Reshaping a nanobody against a bacterial DUF1064 domain-containing protein

The starting design is a nanobody that lays its CDR3 loop along a strand of its target, a bacterial DUF1064 domain-containing protein, with support from CDR1, CDR2 and the framework.

Target sequence: MARAKAMKRRVPGQMSKTEERYAAALEARAAAKEIAEFHFEHVKLRLADNTFYTPDFMVIHNDQTMEFIEVKGSWNAPNQDKSRVKLKVAAETHQWARFSAVVPIAQKNGGGWDVEQIGPHKERA

Starting nanobody: QVKLEESGGGLVQAGGSLRLSCAASERISNIFATAWFRQAPGAEREFVAVINAESGSTYYADSVKGRFTISRDNAKVTVYLQMNNLKREDTAVYFCAVILDYLEGGELVLDPYWGQGTQVTVSS

Computed backbone of the complex, before any changes:
């Protein structure tokens, strides 16, 4: 029982509602051929000895570059500082890939997603 | 432990070319990708280029596109960085990194393995 619960926490498909909405946006982009593919919680990234980070999404772009995306409910959510630290460390440790954090924009403010690129590969919007 | 050896660095005049090589000390069967990075004095390490081990697809930092080419030999033992039209801002220590993939606890892990670096100096 305890072992099955621990393994279940590592199984893809347990998305939050915000992650489900972002996955739908990625599905639309893949269907439109704007990206090649994406995966939810596909890999974990080693940051240090016994220290890992699992991005919410891995996106493979049409040019085969990789982007790891962390989906947040808001920029001011509880424990934002801790998750942001891991995201920044991952971006510094895995500079072969790009990293972004995304937050939904409320519908009254136009909807969509607010995107922040993280780490040394930042590009201006 | 895999060991990476970079070679081909040195002093070159602006506009010149160098070819860097990255070779592993032993055969590695679980390479996900191989990349080149560089670090100038007083700066953060920055990405230069990556080649995916299975597909051979490549990606470059904007600062080097059109001037640098990452490639590998047919045996996939050595990865190269051809650097053309070198500029003073290309002066840096260049590092090879192999991104390994492996299972740990049934989960797929990506883990970069770094070389010691080779100096490239571009004089005016």
């Amino acid at each position: 029982m305890a072992r099955a619960k621990a393994m279940k926490r590592r199984v893809p498909g347990q998305m939050s509602k915000t992650e489900e909405r972002y996955a739908a946006a990625l599905e639309a982009r893949a269907a439109a051929k704007e990206i090649a593919e994406f995966h939810f919680e596909h890999v974990k990234l080693r940051l240090a000895d016994n220290t890992f980070y699992t991005p919410d999404f891995m996106v493979i772009h049409n040019d085969q570059t990789m982007e790891f995306i962390e989906v947040k409910g808001s920029w001011n959510a509880p424990n934002q500082d801790k998750s942001r630290v891991k995201l920044k460390v991952a971006a510094e440790t895995h500079q072969w890939a790009r990293f972004s954090a995304v937050v939904p924009i409320a519908q009254k403010n136009g909807g969509g997603w607010d995107v922040e690129q993280i780490g040394p590969h930042k590009e201006r919007a | 432990q895999v060991k990476l050896e970079e070679s081909g660095g040195g002093l070159v005049q602006a506009g010149g070319s160098l070819r860097l090589s990255c070779a592993a000390s032993e055969r590695i069967s679980n390479i996900f990708a191989t990349a080149w990075f560089r670090q100038a004095p007083g700066a953060e390490r920055e990405f230069v280029a990556v080649i995916n081990a299975e597909s051979g697809s490549t990606y470059y930092a904007d600062s080097v596109k059109g001037r640098f080419t990452i490639s590998r030999d047919n045996a996939k033992v050595t990865v190269y960085l051809q650097m053309n039209n070198l500029k003073r801002e290309d002066t840096a220590v260049y590092f090879c990194a192999v991104i390994l993939d492996y299972l740990e606890g049934g989960e797929l892990v990506l883990d970069p393995y770094w070389g010691q670096g080779t100096q490239v100096t571009v004089s005016s």

Numbering is sequential along each chain and follows no antibody scheme. Binder Leu108 and Leu110 form backbone hydrogen bonds with the strand at target Lys44 and Arg46, whose positive charges pair with binder Glu107 and Asp111. Binder Phe32, Phe37, Ile99 and Leu110 gather around target Trp96, while CDR2 meets target Asp63 to Thr65. All structures and binding outcomes here are computed estimates, and none has been measured.

Each step alters the working design, the best nanobody so far, and is compared with it.

Step 1. Binder Ile99 rests on target Trp96, and binder Asp111 forms a salt bridge with target Arg46. Is predicted binding lost with Ile99Trp/Asp111Arg?

Prediction: Yes, it declines sharply, and no reliable bound arrangement emerges. Arginine probably turns attraction into repulsion, and tryptophan may crowd its neighbours.

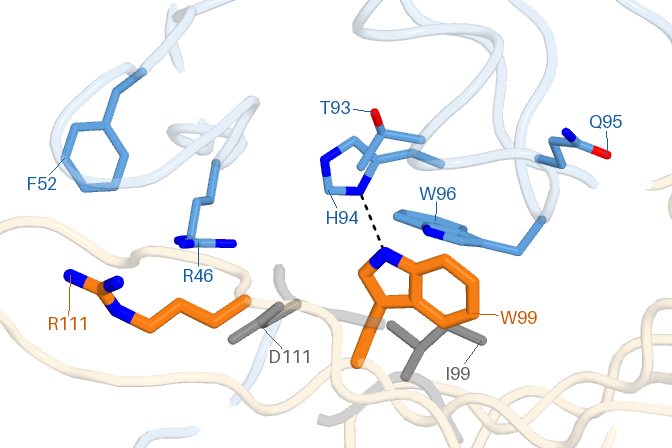
Ile99Trp/Asp111Arg near target Arg46 and Trp96, with old side chains gray, new ones orange and target residues blue. The close-ups each come from a single predicted structure, whose polar contacts are dashed; the discussion ignores those that don't recur across predictions.

Step 2. Binder Glu104 touches target Phe52, binder Leu110 meets target Val43, Leu45 and Trp96, and binder Pro112 lies against target Thr93 and His94. Does Glu104Leu/Leu110Trp/Pro112Leu retain less predicted affinity than the working design?

Prediction: No, it holds far more and becomes the working design. Binder Trp110 keeps the old contacts and adds target Met58, Met66 and Phe68. Binder Leu112 adds target Trp96, and binder Leu104 offers target Phe52 an uncharged partner. Fuller hydrophobic burial is the likely reason, though no single substitution can take the credit.

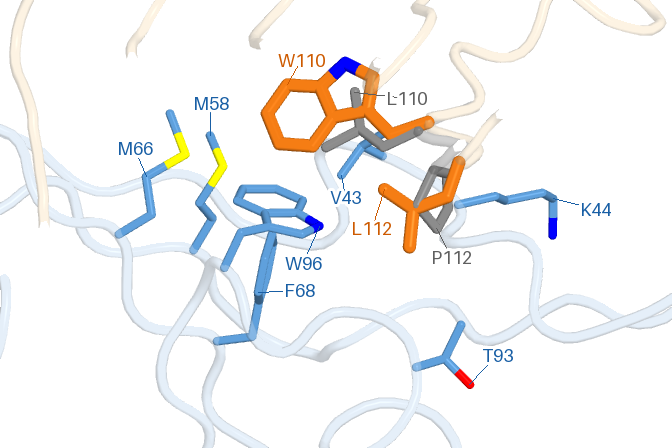
Leu110Trp/Pro112Leu among target Met58, Met66, Phe68 and Trp96.

Step 3. Binder Leu108 and Val109 lean on target Val43 and Phe52, respectively. Would you expect Leu108Phe/Val109Thr to loosen the binder's hold?

Prediction: Yes, it loosens. The old contacts survive, while phenylalanine adds target Arg9 and threonine adds target Lys44, so the contacts do not explain the decline.

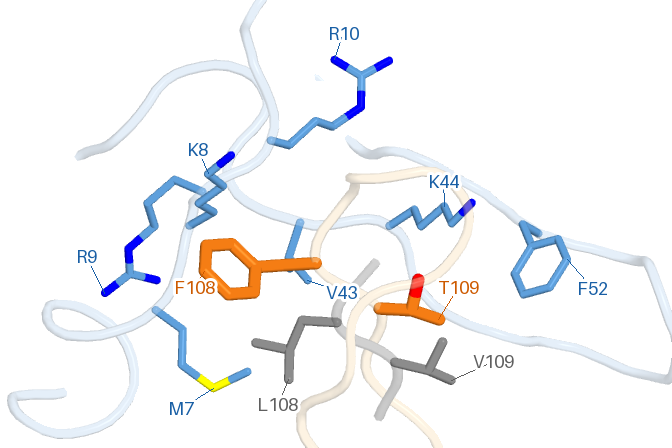
Leu108Phe/Val109Thr beside target Arg9, Val43, Lys44 and Phe52.

Step 4. Binder Ile99 and Leu104 sit against the rings of target Trp96 and Phe52. Does Ile99Phe/Leu104Gln sacrifice modelled binding strength?

Prediction: Yes, a great deal, leaving no dependable pose. Phenylalanine may fit poorly where isoleucine sits, and polar glutamine may suit a hydrophobic ring less well.

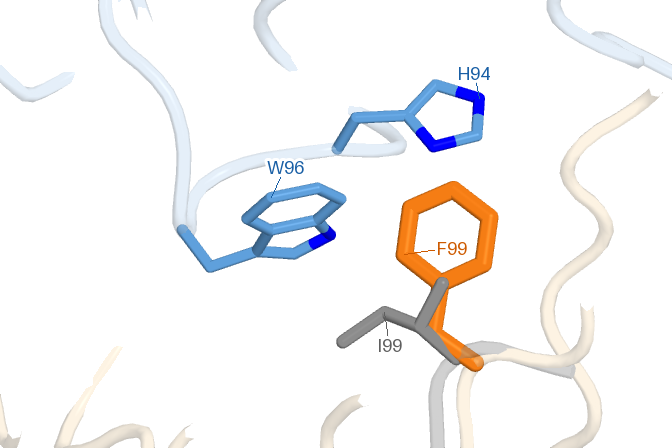
Ile99Phe near target His94 and Trp96.

Step 5. Binder Leu108 touches target Val43, binder Trp110 spans the hydrophobic patch, and binder Asp111 pairs with target Arg46. What does Leu108Val/Trp110Phe/Asp111Tyr do to predicted affinity?

Prediction: It lowers it. The binder shifts, and its Phe110 misses target Met58, Met66 and Phe68. Tyrosine touches target Arg46 and Phe52 but cannot form the salt bridge. Both losses plausibly contribute.

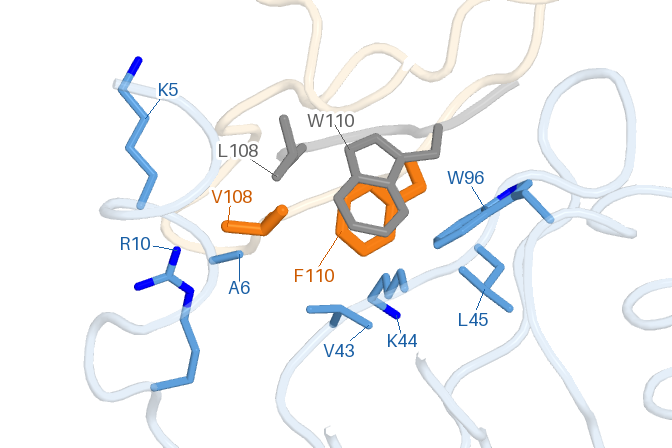
Leu108Val/Trp110Phe beside target Val43, Leu45 and Trp96.

Step 6. Binder Phe32 contacts target Met66 and Trp96, sharing the latter with binder Ile99. Is computed binding lost with Phe32Leu/Ile99Pro?

Prediction: Yes, it falls steeply. Both positions keep their partners, but the binder moves and CDR2 loses contacts with target Gln64 and Thr65. Proline restricts the backbone and may distort the base of CDR3.

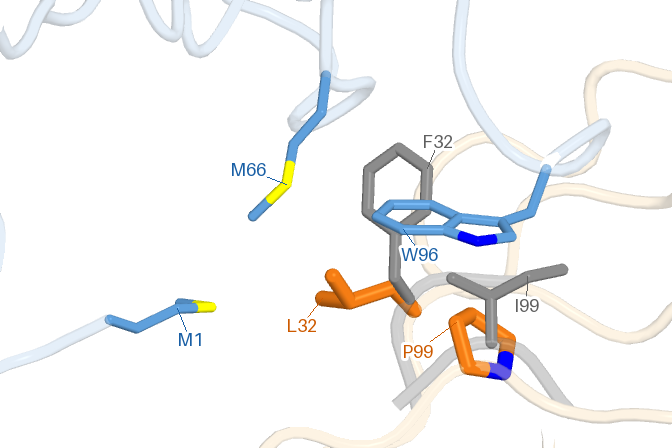
Phe32Leu/Ile99Pro near target Met66 and Trp96, with the old binder overlaid on the new pose.

Step 7. Binder Ser57 touches target Gln64, while binder Thr58 has no steady partner. Does Ser57Ala/Thr58Ser retain less predicted affinity?

Prediction: No, it holds more, and both substitutions carry forward. Alanine keeps the contact, serine stays free, and binder Tyr59 gains a hydrogen bond to the backbone of target Trp96. The smaller side chains may let CDR2 settle more favourably.

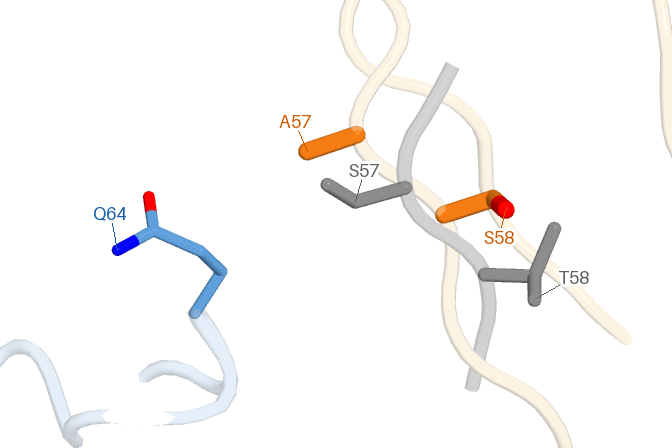
Ser57Ala/Thr58Ser beside target Gln64.

Step 8. Binder Leu104 and Val109 share target Phe52, and binder Trp110 covers the hydrophobic patch. Would you expect Leu104Phe/Val109Ala/Trp110Phe to loosen the hold?

Prediction: Yes, it loosens greatly. Target Phe52 keeps both partners, but binder Phe110 misses target Met58 and Met66, and binder Tyr59 trades its hydrogen bond for one to target Arg98. As in step 5, phenylalanine seems too small for the patch.

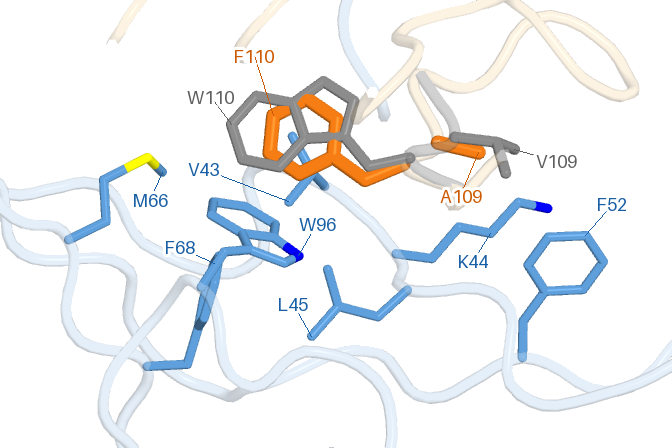
Val109Ala/Trp110Phe among target Phe52, Met66, Phe68 and Trp96.

Step 9. Binder Tyr59 meets target Gln64, Thr65 and Trp96, binder Asp111 pairs with target Arg46, and binder Leu112 touches target Thr93, His94 and Trp96. Does Tyr59Asn/Asp111Gln/Leu112Tyr sacrifice computed binding strength?

Prediction: Yes, heavily, and the binder cannot be placed with confidence. The lost ring at 59, lost charge at 111 and added bulk at 112 could each contribute.

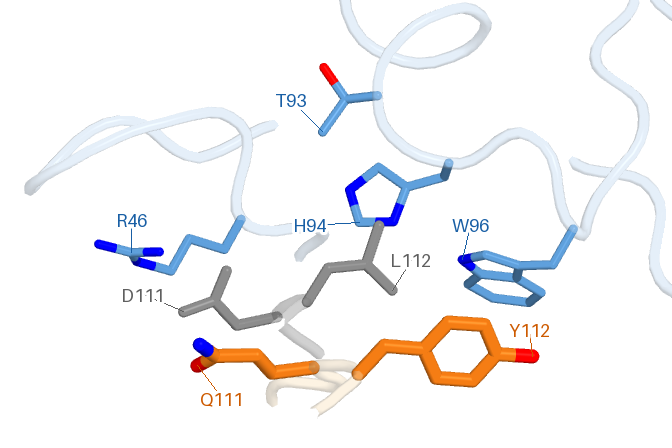
Asp111Gln/Leu112Tyr near target Arg46, Thr93, His94 and Trp96.

Step 10. Binder Val109 rests on target Phe52, and binder Leu112 on target Thr93, His94 and Trp96. What does Val109His/Leu112Ile do to expected affinity?

Prediction: It lowers it sharply, with no trustworthy pose. Histidine is larger and more polar than valine, and isoleucine branches nearer the backbone than leucine, so either may spoil the fit.

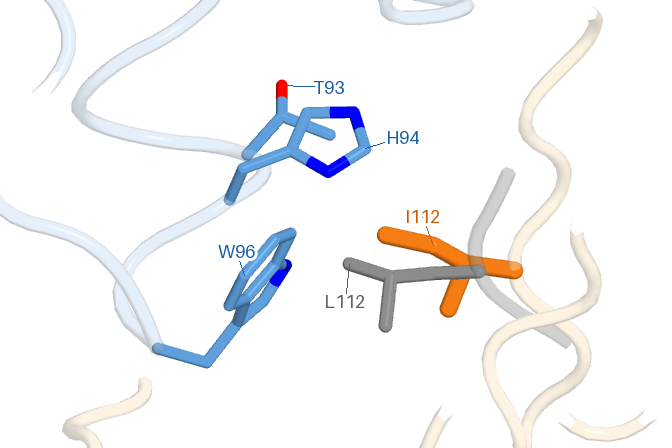
Leu112Ile near target Thr93, His94 and Trp96, with the variant overlaid on the earlier design's pose.

Step 11. Binder Phe32 and Leu112 both touch target Trp96, while binder Leu108 meets target His42 and Val43. Is predicted binding lost with Phe32Tyr/Leu108Val/Leu112Ala?

Prediction: Yes, it declines greatly. The pose changes, and target Trp96 loses binder residues 32 and 47 while only grazing binder Ala112. Thinner packing around that ring is a likely cause.

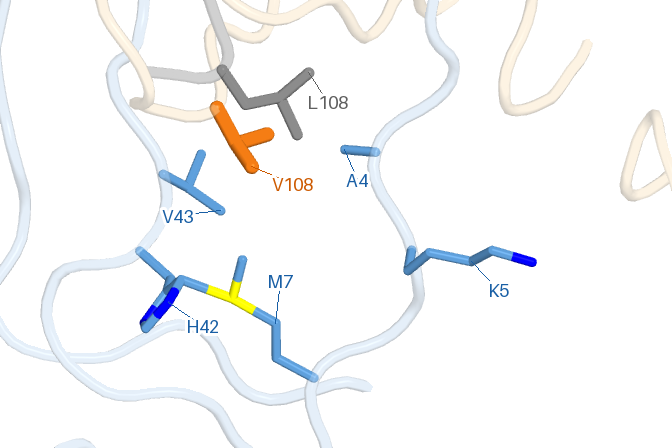
Leu108Val beside target Ala4, His42 and Val43.

Step 12. Binder Tyr59 lies against target Gln64, Thr65 and Trp96, and binder Glu107 pairs with target Lys44. Would you expect Tyr59Gln/Glu107Tyr to loosen the hold?

Prediction: Yes, by a wide margin. In a shifted pose, glutamine hydrogen-bonds to target Asp63 and Thr65, and the new tyrosine touches target Arg10 and Lys44. These contacts apparently cannot replace the ring packing and salt bridge.

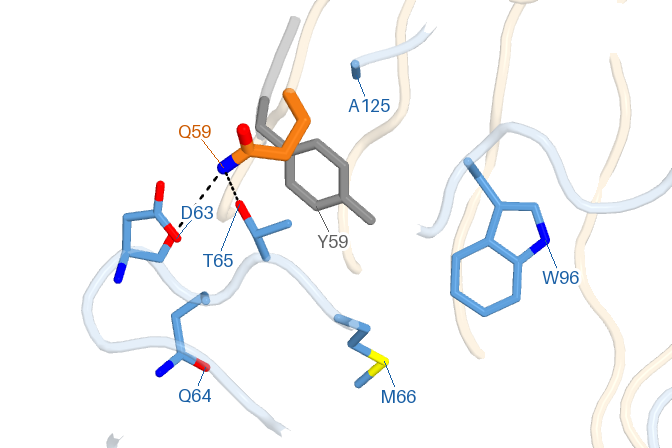
Tyr59Gln among target Asp63, Gln64, Thr65 and Trp96.

Step 13. Binder Val109 contacts target Phe52, and binder Leu112 nestles against target Thr93, His94 and Trp96. Does Val109Ala/Leu112Met sacrifice modelled binding strength?

Prediction: Yes, a great deal. Alanine only brushes the target, methionine misses target Thr93, and framework hydrogen bonds to target Gln95 disappear. The branched side chains probably fit more snugly.

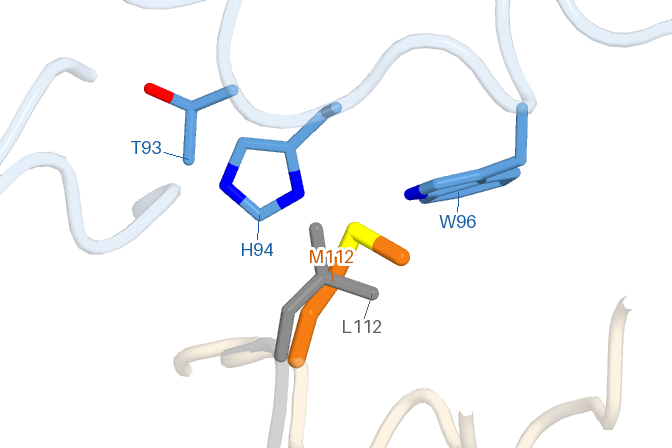
Leu112Met beside target Thr93, His94 and Trp96.

Step 14. Binder Phe32 meets target Met66 and Trp96, binder Ile99 shares that tryptophan, and binder Leu108 touches target His42 and Val43. What does Phe32Asp/Ile99Leu/Leu108Ala do to predicted affinity?

Prediction: It lowers it steeply, and the binder moves. Leucine still reaches target Trp96, but aspartate swaps packing for a salt bridge with target Arg3, and alanine keeps only its backbone bond. Lost hydrophobic contact likely outweighs the new charge pair.

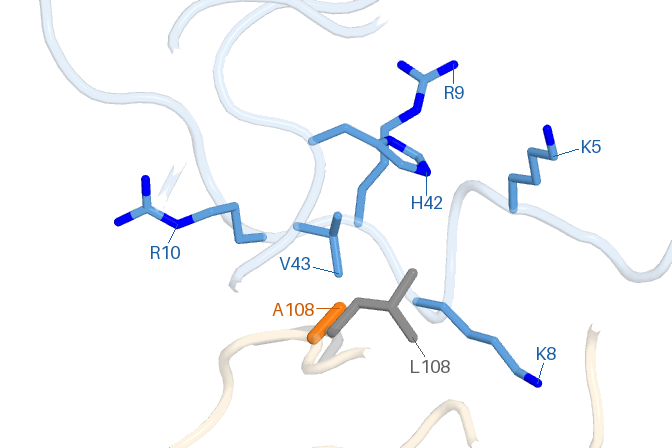
Leu108Ala near target His42 and Val43.

Step 15. Binder Tyr59 hydrogen-bonds to target Trp96, while target Arg46 pairs with binder Asp111 and grazes binder Tyr102. What happens to computed affinity with Tyr59Ala/Tyr102Lys/Asp111Leu?

Prediction: It drops sharply, and no convincing complex emerges. Alanine lacks the ring and hydroxyl, and the other substitutions remove a negative charge and add a positive one near target Arg46, probably an unfavourable mix.

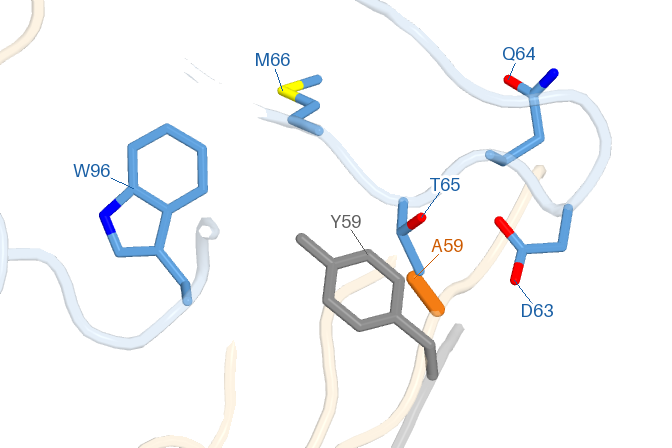
Tyr59Ala near target Gln64, Thr65 and Trp96.

Step 16. Binder Asn52 and Ser58, in CDR2, make no lasting target contact. Is predicted binding lost with Asn52Lys/Ser58Asn?

Prediction: No, it is gained, and this becomes the working design. Lysine hydrogen-bonds to the backbone and side chain of target Gln64 and lies against target Met66, while asparagine just brushes target Asp63. Lysine's reach is a plausible explanation, though it is not tested alone.

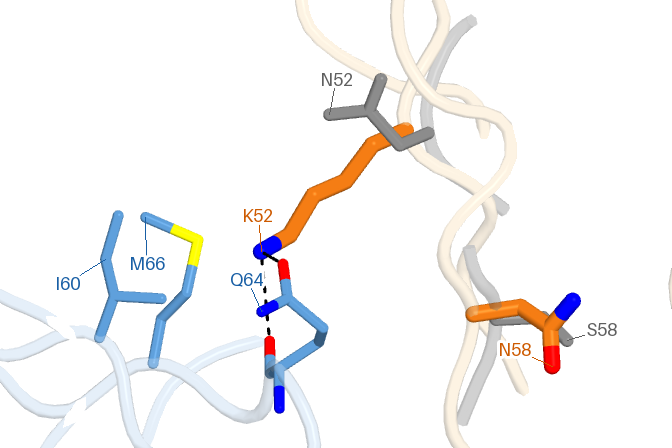
Asn52Lys/Ser58Asn beside target Ile60, Gln64 and Met66.

Step 17. Binder Ile99 and Leu104 touch target Trp96 and Phe52, respectively. Does Ile99Trp/Leu104Trp retain less modelled affinity?

Prediction: Yes, far less, with no reliable placement. As in steps 1 and 4, an aromatic residue at binder position 99 may be too bulky, although each case includes another substitution.

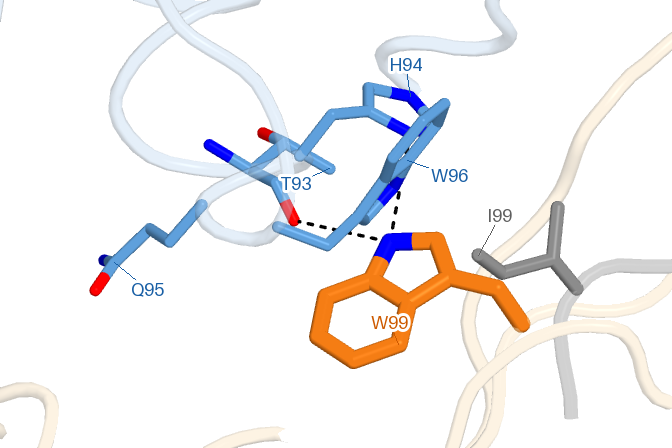
Ile99Trp near target His94, Gln95 and Trp96.

Step 18. Binder Tyr59 touches target Gln64, Thr65 and Trp96, and binder Val109 meets target Phe52. Would you expect Tyr59Phe/Val109Leu to loosen the hold?

Prediction: Yes, it loosens greatly, even though leucine adds contacts with target Lys44 to Arg46. Phenylalanine loses the hydrogen bond to target Trp96 and touches only target Thr65, suggesting that tyrosine's hydroxyl helps seat the ring.

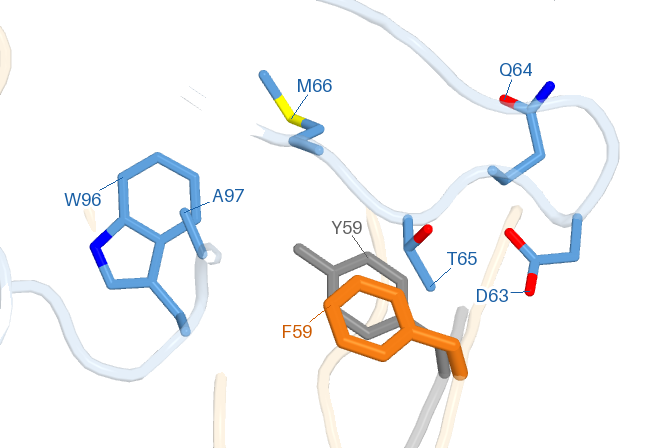
Tyr59Phe among target Gln64, Thr65 and Trp96.

The best design overall comes from step 16 and is predicted to bind far better than the start, with a confidently modelled interface. It carries Asn52Lys/Ser57Ala/Thr58Asn/Glu104Leu/Leu110Trp/Pro112Leu.

Final nanobody: QVKLEESGGGLVQAGGSLRLSCAASERISNIFATAWFRQAPGAEREFVAVIKAESGANYYADSVKGRFTISRDNAKVTVYLQMNNLKREDTAVYFCAVILDYLLGGELVWDLYWGQGTQVTVSS

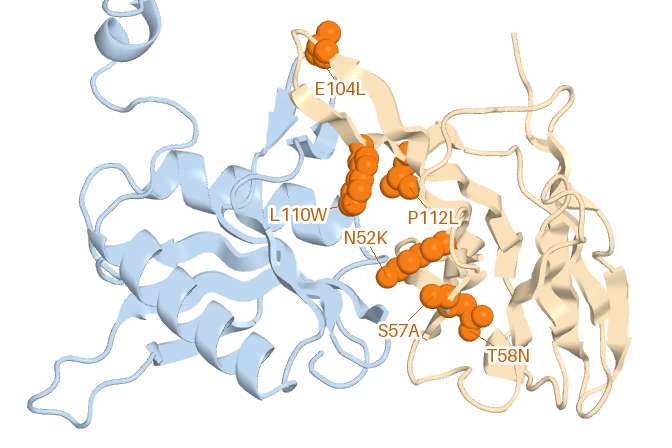
The whole final complex, with the target pale blue, the binder pale orange and side chains that differ from the start as orange spheres.

Against this target, the predictions favour a CDR3 that bonds backbone to backbone with target Lys44 and Arg46 and buries well-fitted hydrophobic side chains. On the binder, that means tryptophan at 110 to reach target Met58, Met66 and Phe68, and Phe32, Ile99 and Leu112 to surround target Trp96. Medium aliphatic residues suit binder positions 104, 108 and 109, and acidic ones at 107 and 111 complement the strand's positive charges. In CDR2, the predictions favour Tyr59 with its hydroxyl, a small residue at 57, and lysine at 52 reaching target Gln64.

They disfavour aromatics or proline at binder position 99, smaller residues at 108 or 110, replacing Val109 or Leu112, and giving up either salt bridge. Because every step combines substitutions, these preferences are inferences from groups of changes.